# Mutating a minibinder against a bacterial four-helix bundle protein

The binder covers a largely helical surface of its target, a bacterial four-helix bundle protein, and reaches an adjoining loop and the C-terminal tail. This surface mixes hydrophobic side chains with polar and acidic ones.

Target sequence: MSERINSYRDLKVYKKSFDFQQEIYIITKEFPLEERYSLTDQIRRSSRSIGSNIAEAWQKRLYIAHFISKLTDSDGELAETQHWIDTAYACKYISDEKKSKLFIDSEEIGRMLGGMINKPEKFCKENN

Starting binder, 90 residues: SEEEDEERRDERKLRAALRALEFARRMYEKARARSGSGSSSRVRDMGRQFEEAKEFAMSILAKVRRRRAGRGHMSSRMREYISRILAILS

Co-folded model of the target and the binder:
């Protein structure tokens, strides 16, 4: 049953990415108001872009270059989000424990993206 | 370091470009081999996708070369990916 994927919403990497960006939303509620249009805005944008790029890749999966290109965009947004997490930690906005959990989650997403890029034939089946 | 992180990101992009090229080339060659005339709609579609993969790879090469201009050295793995990409593009 889990082997049948009818929507990008069925992808495990998408589900993990959505949960991750929601955790970022929750923790950033506690950031100082002065960060509203800087760190808070940037980390929310980048973390939300991880999943949106996965969704676009799925929709374009019949075209290998487009599929892989959007997955590399997602990987880039993941790396940017990790940079902002490091920044939030350096600014003392998040605890050691929170930083560690966010990195564990983000690295899992990164491994899933890497797997899709390395074996695109599982998603970009020869057709027609 | 920042330079090491940038190098790893560029290496991943080069690998992704190479994977796209290899997959698209294989699909194009398969379509041609199965077509008696070599002019089926599938051959045309796979050829178009191969050209798109080449454009994607050229874009990545250009960006990596610009970032590496005047910078430090390039890893042996990056050089290998670039060489293999260029071989397919030629």
């Amino acid at each position: 049953m889990s082997e049948r994927i009818n929507s990008y919403r069925d992808l495990k990497v998408y589900k993990k990415s959505f949960d991750f960006q929601q955790e970022i939303y929750i923790i950033t509620k506690e950031f100082p108001l002065e960060e509203r249009y800087s760190l808070t805005d940037q980390i929310r944008r980048s973390s939300r872009s991880i999943g949106s790029n996965i969704a676009e890749a799925w929709q374009k999966r019949l075209y290998i270059a487009h599929f892989i290109s959007k997955l590399t965009d997602s990987d880039g947004e993941l790396a940017e989000t990790q940079h902002w997490i490091d920044t939030a930690y350096a600014c003392k906005y998040i605890s050691d424990e929170k930083k560690s959990k966010l990195f564990i989650d983000s690295e899992e997403i990164g491994r899933m993206l890497g797997g899709m890029i390395n074996k695109p034939e599982k998603f970009c089946k020869e057709n027609n | 370091s920042e330079e090491e992180d940038e190098e790893r990101r560029d290496e991943r992009k080069l690998r992704a470009a190479l994977r796209a090229l290899e997959f698209a080339r294989r699909m194009y060659e398969k379509a041609r081999a199965r077509s008696g005339s070599g002019s089926s709609s599938r051959v045309r579609d796979m050829g178009r996708q191969f050209e798109e993969a080449k454009e994607f790879a050229m874009s990545i090469l250009a960006k990596v070369r610009r970032r590496r201009a005047g910078r430090g050295h390039m890893s042996s793995r990056m050089r290998e990916y670039i060489s293999r990409i260029l071989a397919i593009l030629s």

Every structure here, and every gain, loss or lack of change in binding, is a computed estimate rather than a measurement.

At the start, binder helix 1 forms a salt bridge from Arg12 to target Asp75 and rests Phe23 against target Ile64, Pro120, Glu121 and Cys124. On binder helix 2, Arg42 meets the target's tail, Gln49 hydrogen-bonds to the backbone of target Leu62, and Phe56 lies against target Ile68 and Ser69. Each step mutates the template, meaning the best binder so far, and is compared with it.

## Step 1: K30R

K30R is predicted to impair binding. Neither lysine nor arginine at this helix 1 position holds a lasting contact with the target, so the contacts do not explain the loss. Lys30 stays.

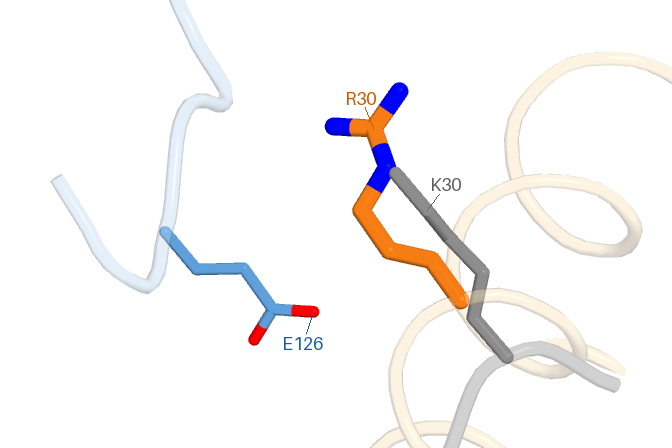
K30R near target Glu126, with the old side chain in gray, the new one in orange and target residues in blue. Throughout, dashed lines are the polar contacts of just the one model drawn; the description keeps to bonds found in a majority of the models.

## Step 2: R12L+F23L

R12L+F23L is predicted to bind much more tightly. Binder Leu12 trades the salt bridge for packing against target Asp75 and Ile117, while Leu23 keeps the partners that phenylalanine had. Elsewhere on helix 1, Arg19 gains a hydrogen bond to target Asn118 and contact with Pro120, and Met27 reaches target Ile64.

The smaller side chains may let the helix settle closer, though their separate contributions are unknown. This double mutant becomes the template.

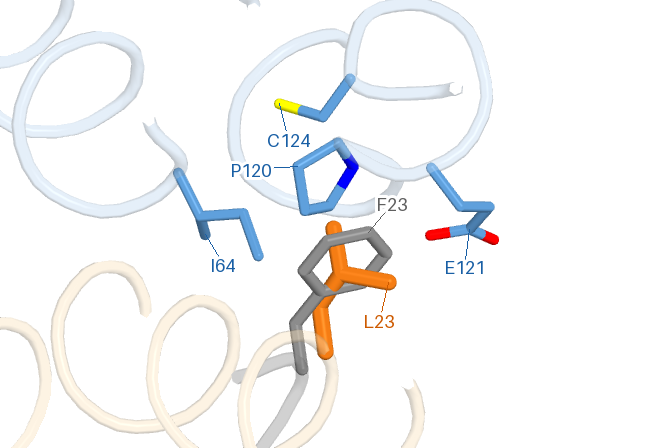
F23L among target Ile64, Pro120, Glu121 and Cys124.

## Step 3: R71K

R71K leaves predicted binding essentially unchanged. The mutation preserves a positive charge on helix 2, and neither side chain engages the target. The template keeps Arg71.

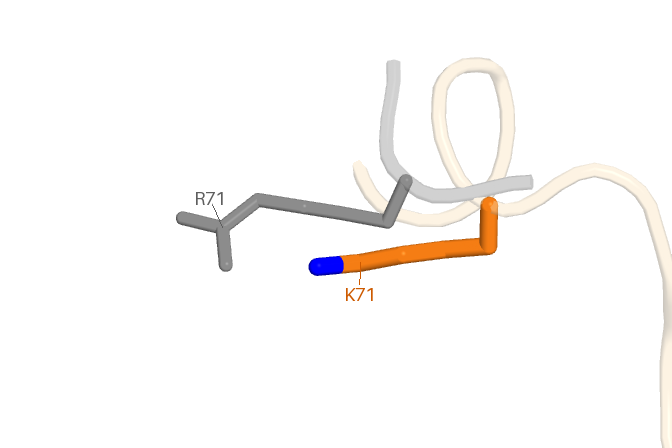
R71K, with no target residue close enough to draw.

## Step 4: R9I+L12K+R26K+D45Y

The calculation strongly disfavors R9I+L12K+R26K+D45Y, and finds no reliable placement for the binder. In the template, Arg9 grazes target Ala79, Leu12 meets target Asp75 and Ile117, Arg26 pairs with target Glu121, and Asp45 has no regular partner. Putting a charged lysine beside Ile117 could be costly, but the four mutations cannot be separated. None is kept.

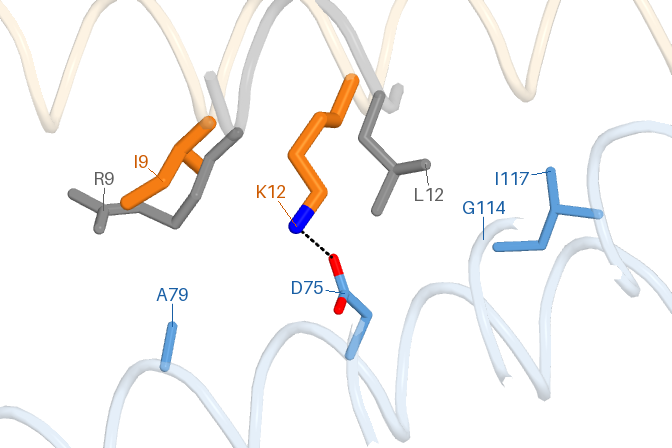
L12K and R9I with target Asp75, Ala79, Gly114 and Ile117.

## Step 5: R9L+R19K+L23Y+F56M

R9L+R19K+L23Y+F56M is a far poorer predicted binder, with an uncertain position on the target. Binder Arg19 hydrogen-bonds to both the side chain and backbone of target Asn118, an arrangement that lysine's single amino group may not reproduce. Tyrosine also adds bulk at binder position 23, and methionine removes the ring lying against target Ile68. Any of these might contribute, and the template stands.

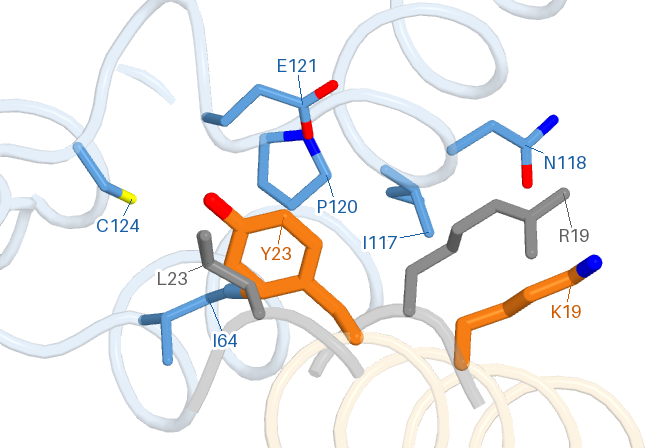
L23Y and R19K with target Ile64, Ile117, Asn118, Pro120, Glu121 and Cys124.

## Step 6: K13H

K13H is predicted to bind much more weakly. Where lysine had no lasting contact, binder His13 touches target Thr72 and hydrogen-bonds to Asp75, but its neighbors on helix 1 rearrange. Binder Arg9 now meets target Asp75, and Leu12 shifts from Asp75 toward Gly114. Binder Arg15 gains a hydrogen bond to target Asn118, while Arg19 loses its packing and side-chain hydrogen bond there.

The disturbance of Arg19 may outweigh the new contacts. The template keeps Lys13.

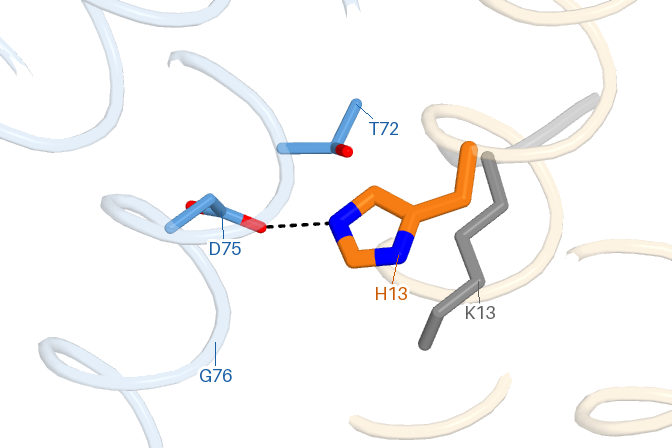
K13H beside target Thr72, Asp75 and Gly76.

## Step 7: R19L+Q49F+E52H+A53L

R19L+Q49F+E52H+A53L is predicted to impair binding severely, and no dependable complex emerges. Leucine cannot replace binder Arg19's hydrogen bonds to target Asn118, nor can phenylalanine replace those from Gln49 to the backbone of target Leu62 and Ile64. Binder Glu52 and Ala53 only skim the target around Ala65. Losing polar anchors on both helices is a plausible cause, and the set is dropped.

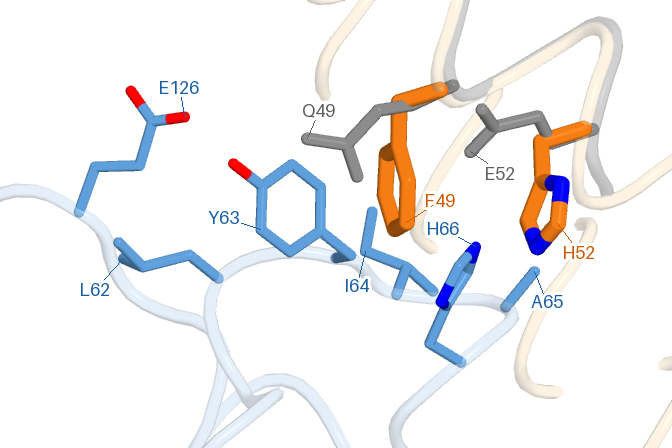
Q49F and E52H, laid onto the earlier design's pose, with target Leu62, Tyr63, Ile64, Ala65, His66 and Glu126.

## Step 8: L23M+D45S

The calculation disfavors L23M+D45S. Binder Met23 keeps all of leucine's partners, and Ser45 on helix 2 adds only a faint contact with target Asn127. Methionine's flexibility might carry a cost, but the contacts offer no clear explanation. Leu23 and Asp45 remain.

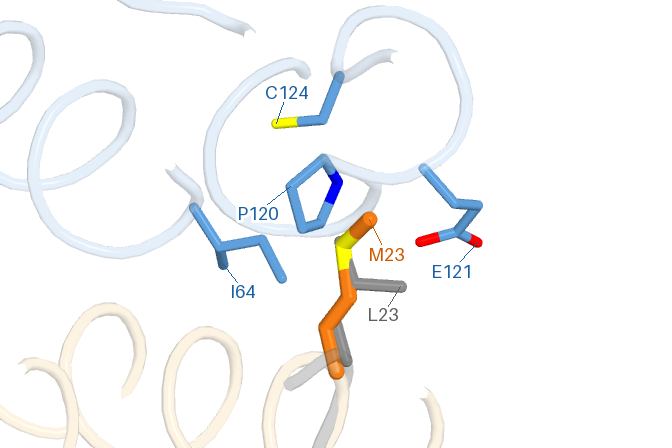
L23M among target Ile64, Pro120, Glu121 and Cys124.

## Step 9: L12I+L23I+M27I+Q49S

L12I+L23I+M27I+Q49S is predicted to bind far more weakly, and its docking is unresolved. The isoleucines keep helix 1's contact positions hydrophobic, but branching near the backbone changes their shape and may spoil the fit against target Ile117 and Ile64. Binder Ser49 is also probably too short for glutamine's hydrogen bonds to the target backbone. The template is unchanged.

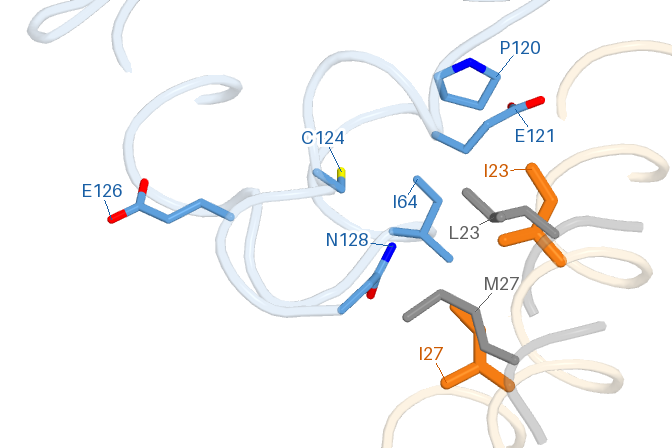
L23I and M27I with target Ile64, Pro120, Glu121, Cys124, Glu126 and Asn128.

## Step 10: R19S+Q49G+E52F+F56T

R19S+Q49G+E52F+F56T is a much poorer predicted binder and cannot be placed with confidence. It shrinks binder Arg19, Gln49 and Phe56, which engage target Asn118, the backbone around Leu62, and Ile68, respectively. A ring at binder position 52, where glutamate only brushed the target, seems unable to compensate. These mutations are discarded.

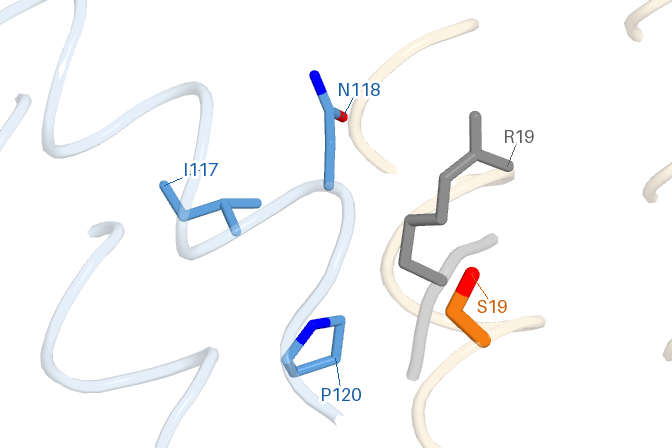
R19S near target Ile117, Asn118 and Pro120.

## Step 11: S90Q

The calculation is indifferent to S90Q. This is the binder's C-terminal residue, and neither serine nor glutamine makes a sustained target contact. Ser90 stays.

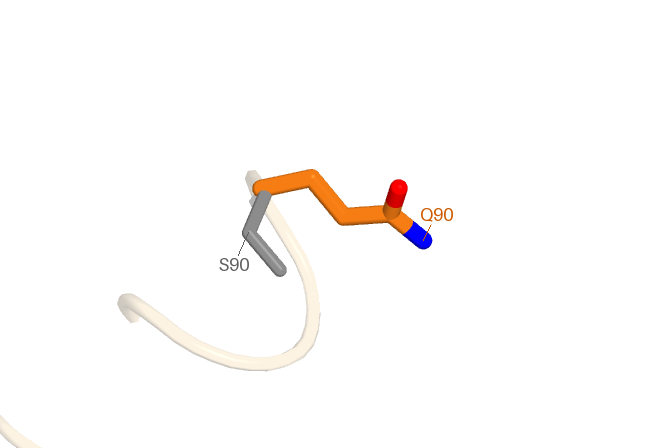
S90Q, with no target residue near enough to show.

## Step 12: L23W

L23W is strongly disfavored by the calculation, leaving no credible binding arrangement. This single mutation shows how sensitive binder position 23 is. The site formed by target Ile64, Pro120, Glu121 and Cys124 accommodates leucine, methionine and the original phenylalanine, but tryptophan's double ring is probably too large. Leu23 is retained.

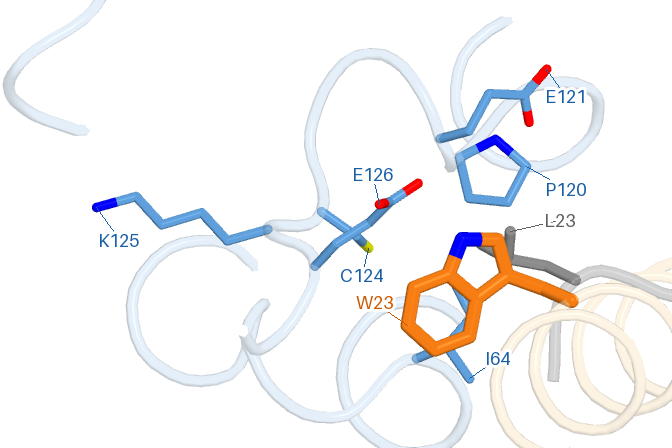
L23W with target Ile64, Pro120, Glu121, Cys124, Lys125 and Glu126.

## Step 13: A16H+R19L+A24V+M27F

A16H+R19L+A24V+M27F is predicted to impair binding greatly, despite new contacts along helix 1. Binder His16 hydrogen-bonds to target Thr72, Val24 presses against target Ile64, and Phe27 meets target Ile64 and Glu121.

However, binder Leu19 gives up arginine's hydrogen bonds to target Asn118, although Arg15 picks one up. Binder Leu12 loses target Asp75 and Ile117, and Leu23 loses target Glu121. The helix appears to be unseated, though no single mutation can be blamed. The template stands.

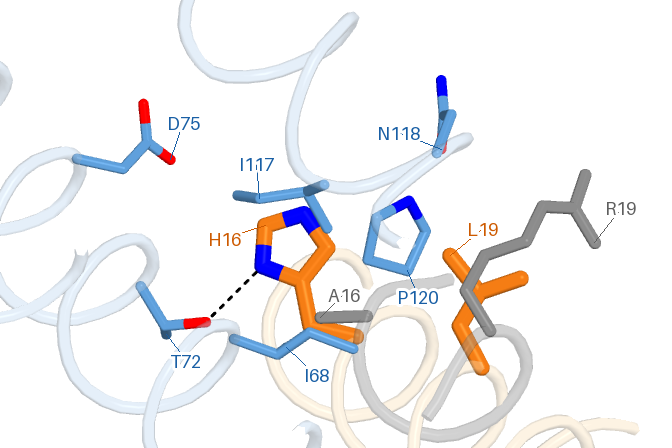
R19L and A16H with target Ile68, Thr72, Asp75, Ile117, Asn118 and Pro120.

## Step 14: A16L+L23V

A16L+L23V is predicted to bind much more weakly, with no trustworthy model of the complex. Binder Ala16 lightly touches target Ile68, Thr72 and Ile117, so leucine may crowd that space. Valine at binder position 23 may fall short of leucine's partners. Neither mutation is carried forward.

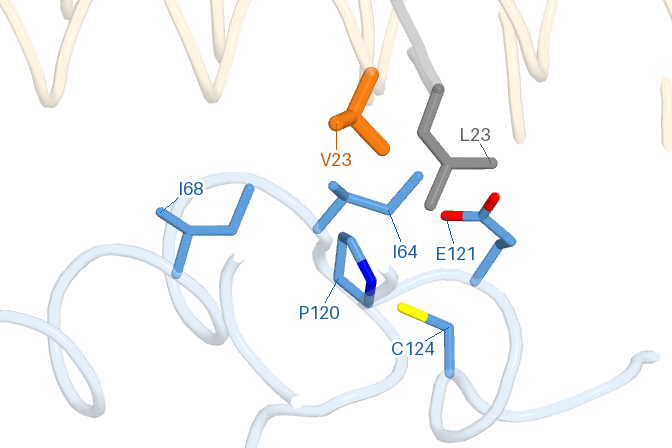
L23V with target Ile64, Ile68, Pro120, Glu121 and Cys124.

## Step 15: M27F

M27F is a better predicted binder. Binder Phe27 keeps methionine's contacts with target Ile64 and Glu126 and adds Cys124 and Lys125. The broad, rigid ring probably covers more of the surface where the target's tail begins. Step 13 contained the same mutation, showing how a combination can hide a useful change. Phe27 joins the template.

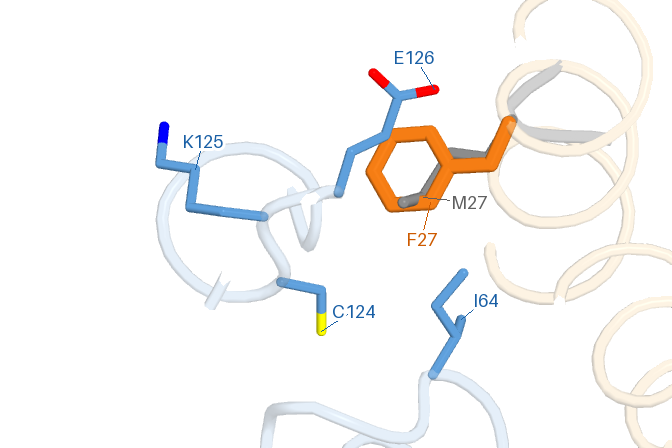
M27F with target Ile64, Cys124, Lys125 and Glu126.

## Step 16: D5R+K13H+R15L+I82T

D5R+K13H+R15L+I82T is predicted to improve binding. Unlike the aspartate it replaces, binder Arg5 engages the target, forming a salt bridge with Asp86 and lying against Phe103. Binder His13 again meets target Thr72 and Asp75, and Leu15 rests on target Asn118, which arginine only grazed. Binder Arg9 gains a salt bridge to target Asp75 as Leu12 shifts toward target Gly114. Position 82, on binder helix 3, remains out of contact.

Unlike in step 6, binder Arg19 keeps its hold on target Asn118, perhaps because Leu15 cannot compete for the hydrogen bond. No mutation can claim the gain alone, and all four enter the template.

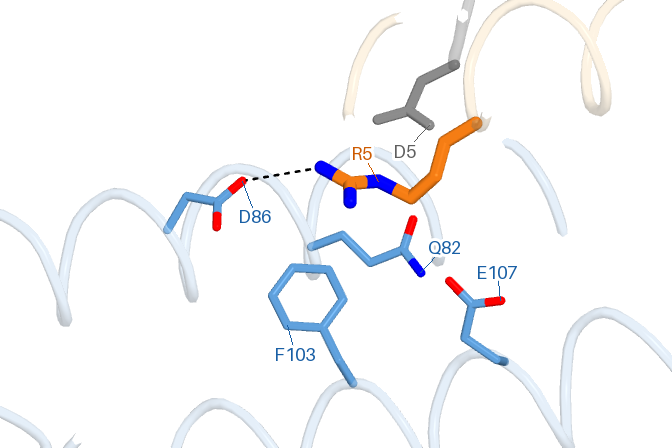
D5R with target Gln82, Asp86, Phe103 and Glu107.

## Step 17: R8E

R8E makes no appreciable difference to predicted binding. Although it reverses a charge on helix 1, neither side chain holds a target contact. Arg8 is retained.

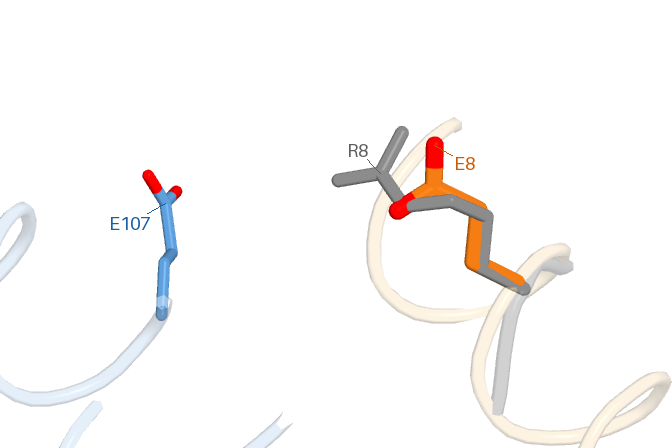
R8E near target Glu107.

## The resulting binder

The best design is the template from step 16, carrying D5R+R12L+K13H+R15L+F23L+M27F+I82T. It is predicted to bind much more tightly than the starting binder, with a confidently modelled interface.

Final sequence: SEEEREERRDELHLLAALRALELARRFYEKARARSGSGSSSRVRDMGRQFEEAKEFAMSILAKVRRRRAGRGHMSSRMREYTSRILAILS

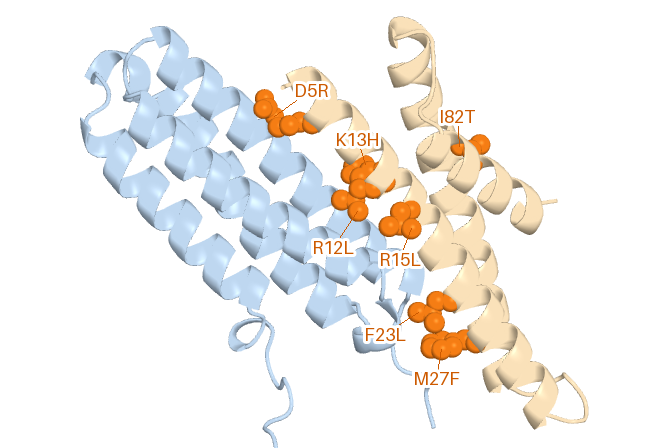
The final complex, with the target in pale blue, the binder in pale orange and side chains that differ from the start as orange spheres.

## What this target wants

The predictions favor well-fitted hydrophobic side chains along binder helix 1: Leu12 against target Gly114 and Ile117, Leu23 against target Ile64 and Pro120, and Phe27 between target Ile64 and the tail. Among them, binder Arg19 supplies hydrogen bonds to target Asn118. On binder helix 2, Gln49 bonds to the backbone of target Leu62 and Ile64, and Phe56 covers target Ile68 and Ser69. Every variant replacing Arg19, Gln49 or Phe56 is disfavored, although each also carries other mutations.

Around this core, the best model pairs binder arginines with the target's acidic residues: Arg5 with Asp86, Arg9 with Asp75, and Arg34 and Arg42 with Glu126. Binder His13 appears to depend on context, being disfavored alone but accepted in the combination that includes Arg5 and Leu15.

The calculations argue against tryptophan at binder position 23 and, less directly, against enlarging Ala16 or putting isoleucine or valine in place of Leu12 or Leu23. Above all, they caution against adding contacts at the expense of those that already seat helix 1.